The binder covers a largely helical surface of Essential protein Yae1 N-terminal domain-containing protein from Eubacteriales, whose sequence here may be a single domain. The surface runs along a glycine-rich helical stretch and continues onto a short helix and its flanking loops, where leucine, isoleucine and methionine side chains gather. The binder is a 65-residue minibinder with three helices.

Target sequence: MKETVDAFEDFSLDDEERYRAFRREMAIMDRKAEMKDAYEEGMEQGIEQGLEQGIEQGLKQGIEQGKQELVLNMLRTGISIEEIASMTNIPADLIGEWGNRRSQ

Starting binder sequence: SPQEQAETLLRVHIESLRRISDSPEVRASIRYLRALAADPSVSPAELFDAGVEAIARNRMIEAAR

This is the structural model for those sequences.
Amino acid sequence: MKETVDAFEDFSLDDEERYRAFRREMAIMDRKAEMKDAYEEGMEQGIEQGLEQGIEQGLKQGIEQGKQELVLNMLRTGISIEEIASMTNIPADLIGEWGNRRSQ
Amino acid sequence: SPQEQAETLLRVHIESLRRISDSPEVRASIRYLRALAADPSVSPAELFDAGVEAIARNRMIEAAR
């Protein structure tokens, strides 16, 4: 009798805990997907209004130039070359080259 | 630590994005980057790359306006 009642209570608690964990995981994934969808939808509308032929070329160039600009900004604020390399996976030698070129 | 690196990258990305504009696209980019920074499966390097792309895309959108 007690063993049967305890098993029933354990089933009920286990199911509720599993369901809550599932709901949390779904909420996290749903939030990530919603934020990504909103980001992508805004980009599509803006790109369609821009210069179609030049956008892909300009984006590739803008990404590469933007990486250098962000790294130089981080160097200026005192973040070390080694720390930048660690958080970006950009080789420290390349970061050093960018810092030298811009100072000339 | 990776958590501290993500916080640093997020701050730098948000500052750069806000300098571009206060558009819906910038605000959506910021929300997306915050979600990435909160996800332990996203490395700092992935967050760096995502923010660089968002900044470049938003600059192009604003230039086309």

All structures and changes in binding described here come from computation, and none has been measured. Each step makes one substitution in the binder and is compared with the baseline, the best design up to that point.

## Step 1: Glu4Ala

Glu4Ala is predicted to be harmless. This position in the binder's first helix has no lasting contact with the target as either glutamate or alanine, so removing the charge probably takes nothing from the interface. The starting design remains the baseline.

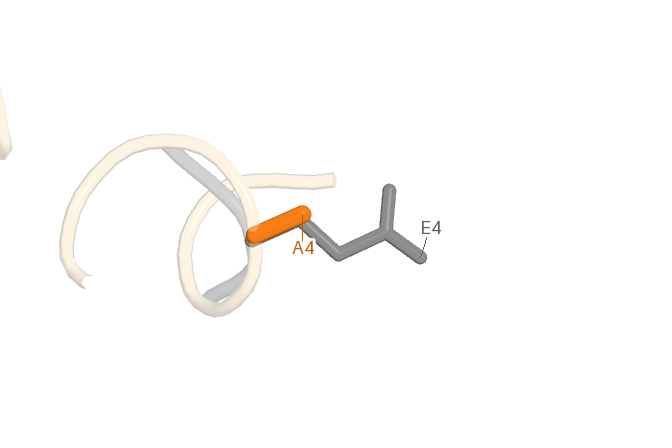
Glu4Ala, with no target residue near enough to draw; close-ups show the old side chain in gray, the new one in orange and target residues in blue. Dashes in these pictures mark polar contacts in a single prediction; the text goes by what most predictions agree on, which may be fewer bonds.

## Step 2: Arg31Ile

Arg31Ile, in the second helix, leaves predicted binding about the same. The arginine lies against target Met35, whereas the shorter, branched isoleucine makes no consistent contact. That contact seems to contribute little, and the substitution is not kept.

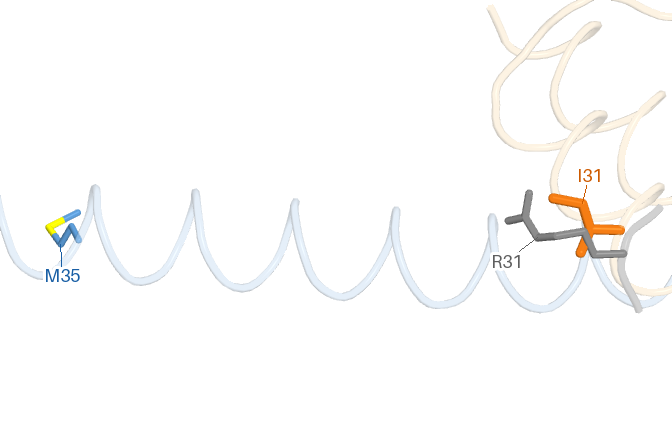
Arg31Ile beside target Met35.

## Step 3: Ser16Ala

The prediction for Ser16Ala is that it is harmless. Both small side chains only graze target Leu70 from the first helix, and the serine hydroxyl has no evident partner on the target to lose. The baseline is unchanged.

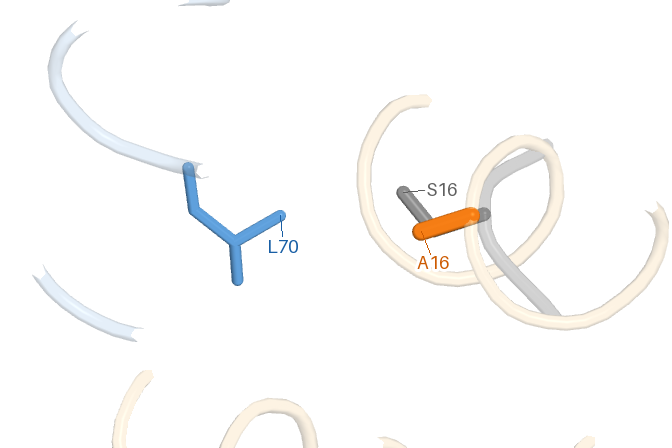
Ser16Ala near target Leu70.

## Step 4: Ala56Lys

Ala56Lys is predicted to be harmful. From the third helix, alanine sits against target Gly62 and Ile63. Lysine keeps Gly62 but trades Ile63 for Leu59, while binder Val12 gains contact with target Met74. Glycine lets a neighboring helix come very close, so a long, charged side chain probably fits here less well than a methyl group. Alanine stays.

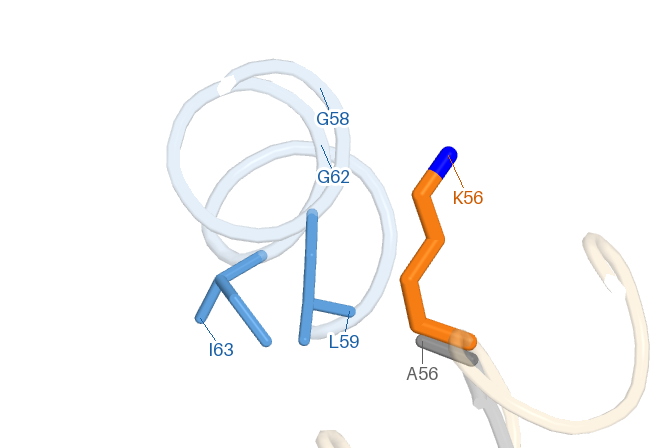
Ala56Lys with target Gly58, Leu59, Gly62 and Ile63.

## Step 5: Val52Gln

Val52Gln is predicted to be very harmful. Valine, one turn earlier in the third helix, rests on target Ile63 and Lys67, whose side chain offers a hydrocarbon stem as well as a charge. With glutamine, the binder can no longer be placed reliably, so its new contacts are unknown. A longer, polar side chain plausibly suits this nonpolar site poorly, and valine is retained.

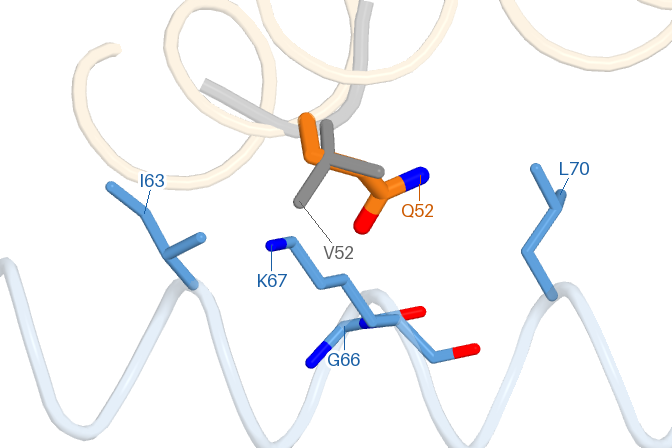
Val52Gln among target Ile63, Gly66, Lys67 and Leu70.

## Step 6: Ile55Glu

A harmful effect is predicted for Ile55Glu. Isoleucine in the third helix presses against target Leu70, which glutamate hardly reaches. The likely cost is lost hydrophobic packing, together with a charge placed beside a leucine that cannot pair with it. The substitution is dropped.

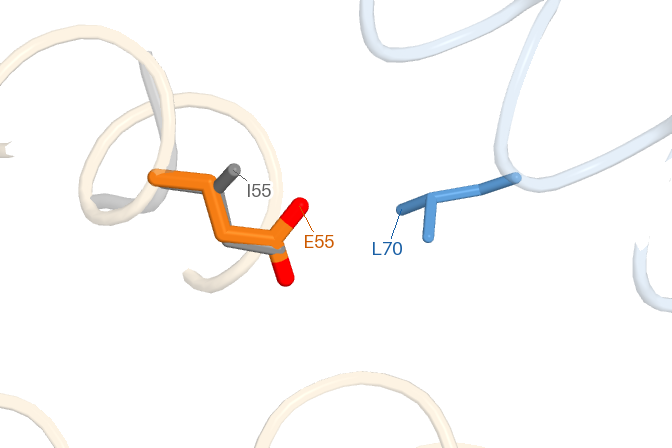
Ile55Glu next to target Leu70.

## Step 7: Phe48Leu

Phe48Leu is predicted to be strongly harmful. The phenylalanine ring reaches from the third helix into a site formed by target Lys67, Leu70, Met74, Thr88 and Ile90. The leucine variant has no trustworthy bound arrangement to inspect. Since leucine is also hydrophobic, the ring's size and flat shape probably matter, and Phe48 stays.

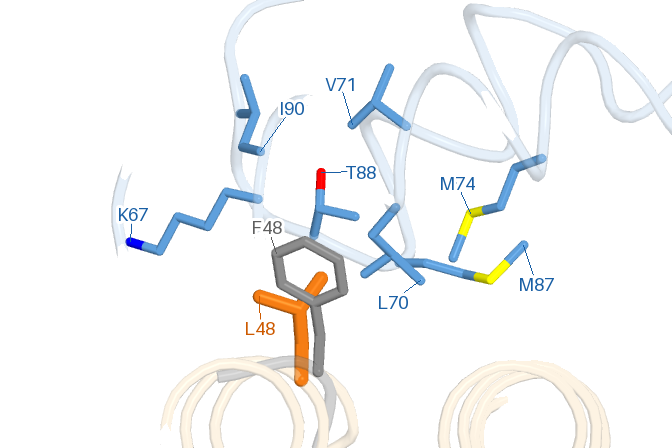
Phe48Leu with target Lys67, Leu70, Val71, Met74, Met87, Thr88 and Ile90.

## Step 8: Leu9Gly

Leu9Gly, in the first helix, is also predicted to be very harmful. Leucine lies against target Met87, and with glycine the position of the binder becomes uncertain. Glycine removes the packing side chain and tends to destabilize helices, and this step cannot separate the two effects. The baseline keeps leucine.

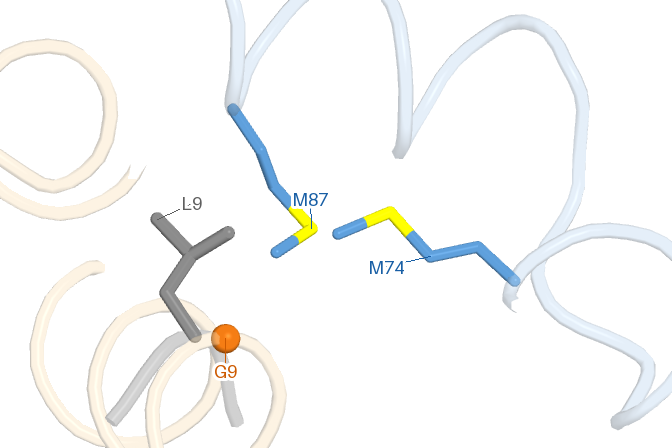
Leu9Gly near target Met74 and Met87.

## Step 9: Arg57Phe

Arg57Phe makes no clear difference to predicted binding. Arginine in the third helix contacts target Met43 and Leu59, while phenylalanine only brushes Leu59. A hydrophobic ring seems to offer little without a surface to settle on, and it is not adopted.

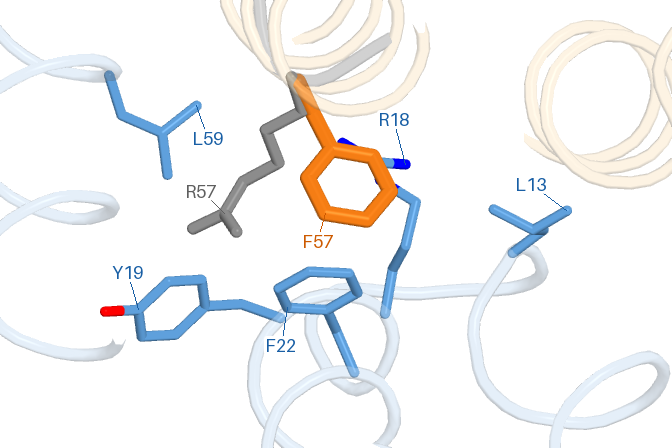
Arg57Phe, with the old binder laid onto the new pose and target Leu13, Arg18, Tyr19, Phe22 and Leu59 drawn.

## Step 10: Ile61Glu

Ile61Glu is predicted to be very helpful. Isoleucine, near the end of the third helix, touches target Met43 and Gly46, but glutamate has no persistent target contact. The contacts therefore do not explain the gain. One possibility is that a charged residue, comfortable in water, stops favoring a less suitable arrangement against that part of the target. The design with Glu61 becomes the baseline.

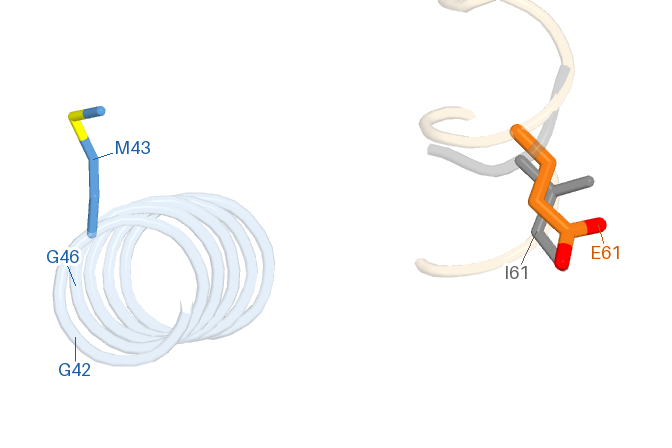
Ile61Glu with target Gly42, Met43 and Gly46.

## Step 11: Val12Phe

On this new baseline, Val12Phe is predicted to be helpful. Valine in the first helix only skims target Leu70 and Met74. Phenylalanine settles against both and extends to Asn73, Thr77 and Ile79, while binder Val52 gains contact with target Gly66. The larger side chain appears to cover a mostly nonpolar patch that valine leaves open. Phe12 joins Glu61 in the baseline.

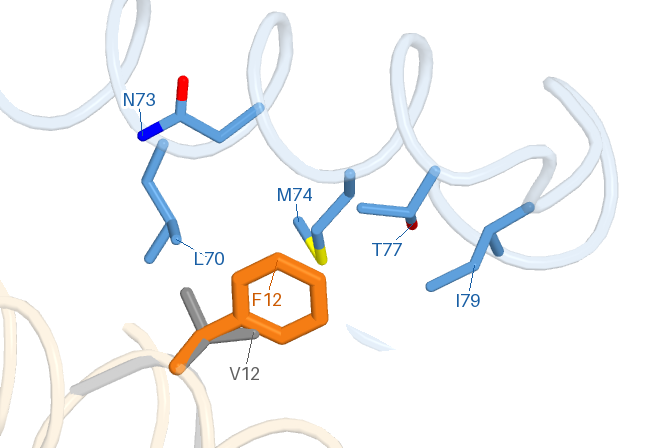
Val12Phe with target Leu70, Asn73, Met74, Thr77 and Ile79.

## Step 12: Phe12Leu

Phe12Leu is predicted to be harmless. Leucine holds on to target Leu70 and Met74 but gives up Asn73, Thr77 and Ile79. Elsewhere, binder Gln5 loses its hydrogen bonds to target Glu83 and Ser86, and binder Thr8 gains contact with target Met87 as binder Pro44 loses it. Firm packing on Leu70 and Met74 may thus be what counts at position 12, with no need for an aromatic ring. The baseline keeps Phe12.

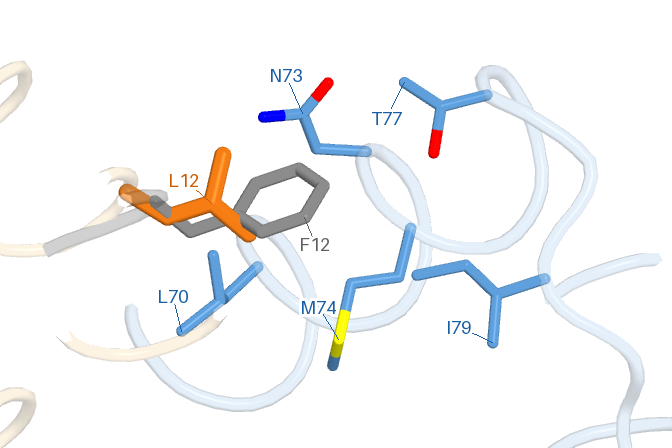
Phe12Leu with target Leu70, Asn73, Met74, Thr77 and Ile79.

## Step 13: Val52Asp

Val52Asp is predicted to be harmful. Valine now contacts target Ile63, Gly66 and Lys67. Aspartate keeps Ile63 and Lys67, exchanges Gly66 for Leu70, and forms a hydrogen bond to the Lys67 backbone.

The surrounding contacts shift too. Binder Leu9 gains target Met74, and binder His13 and Ile55 gain target Leu70, while binder Phe12 loses Leu70 and binder Met60 loses target Gly58. The hydrogen bond probably cannot repay the cost of taking a charge out of water. Together with the glutamine result, this suggests a preference for a compact nonpolar residue, and Val52 stays.

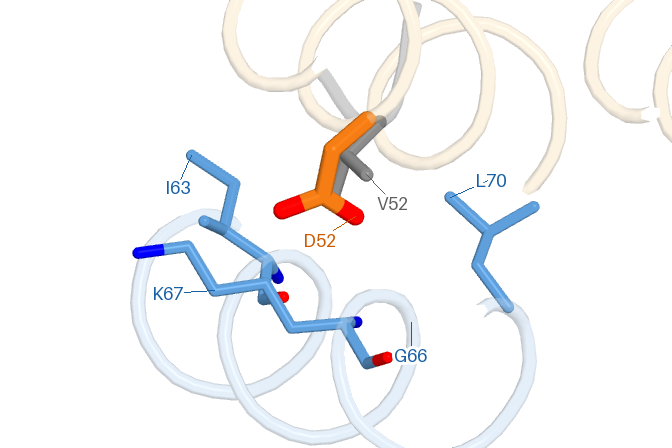
Val52Asp among target Ile63, Gly66, Lys67 and Leu70.

## Step 14: Phe12Tyr

Phe12Tyr is predicted to be harmless. Tyrosine preserves the packing on target Leu70, Asn73, Met74 and Ile79, and its contact with Thr77 becomes a hydrogen bond. That bond brings no clear gain, perhaps because it replaces bonds to water. Phenylalanine is retained.

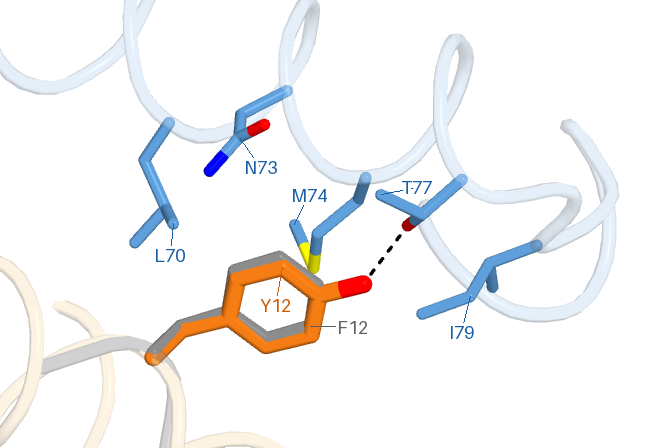
Phe12Tyr with target Leu70, Asn73, Met74, Thr77 and Ile79.

## Step 15: Arg59Asn

With Arg59Asn, predicted binding is essentially unchanged. Arginine in the third helix forms a salt bridge with target Glu69, and the shorter, neutral asparagine has no stable contact. Salt bridges open to water often contribute little, which may be the case here. The baseline keeps arginine.

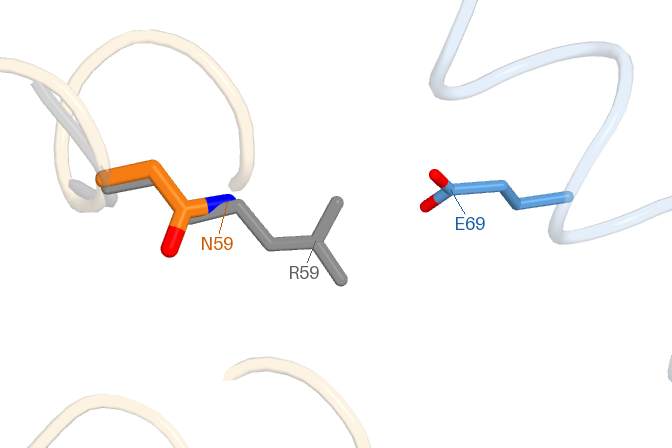
Arg59Asn beside target Glu69.

## Step 16: Arg19Lys

Arg19Lys is predicted to be harmless. Neither side chain engages the target consistently from this position in the first helix, and the positive charge is conserved. The substitution is not carried forward.

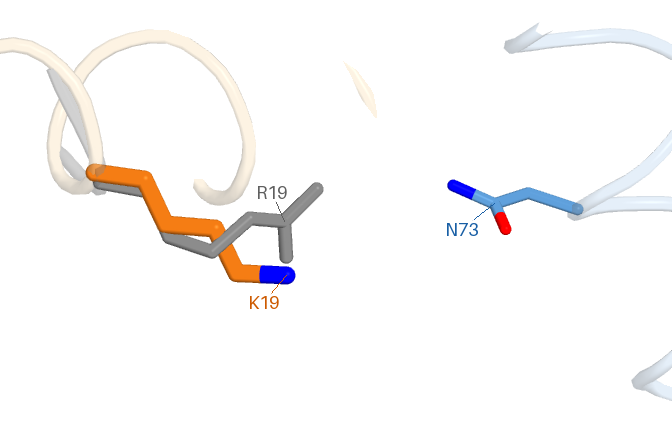
Arg19Lys near target Asn73.

## The resulting design

The best design overall carries Val12Phe + Ile61Glu. It is predicted to bind far better than the starting design, and its interface is modelled with confidence.

Final binder sequence: SPQEQAETLLRFHIESLRRISDSPEVRASIRYLRALAADPSVSPAELFDAGVEAIARNRMEEAAR

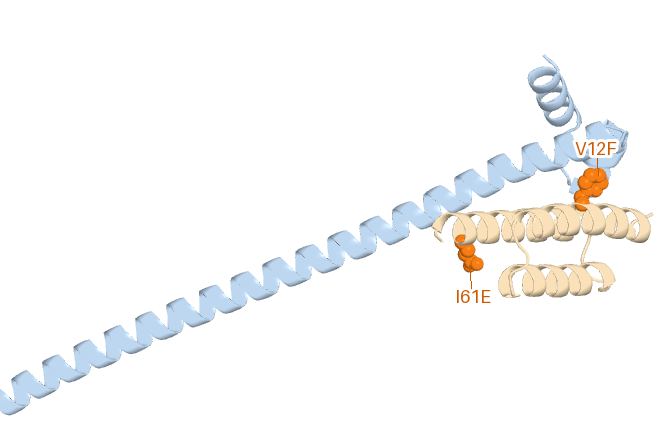
The whole final complex, with the target in pale blue, the binder in pale orange and the side chains that differ from the start as orange spheres.

## What this target wants from a binder

The predictions favor an interface built from the binder's first and third helices, covering the target from Gly58 to Ile90. The starting contacts with the target stretch from Lys32 to Gly46 are absent from the final model.

In the third helix, the favored residues are a large aromatic at binder position 48 against target Lys67, Leu70, Thr88 and Ile90, a compact nonpolar residue at 52, and a small one at 56, both against target Ile63. Isoleucine is preferred to glutamate at 55, although it makes no firm target contact in the final model. In the first helix, the predictions favor leucine at 9 against target Met87 and a sizeable hydrophobic side chain at 12 against target Leu70 and Met74, where phenylalanine, leucine and tyrosine perform similarly. Binder Gln5 and the backbone of Ala45 add hydrogen bonds, though neither position is varied here.

The changes to avoid, by these predictions, are a polar or charged residue at 52, a charge at 55, a long charged side chain at 56, and a smaller residue at 48 or glycine at 9. At position 61 they favor glutamate over isoleucine, even though it has no lasting target contact. The substitutions tried at 4, 16, 19, 31, 57 and 59 make little predicted difference, so these positions appear to leave the most freedom.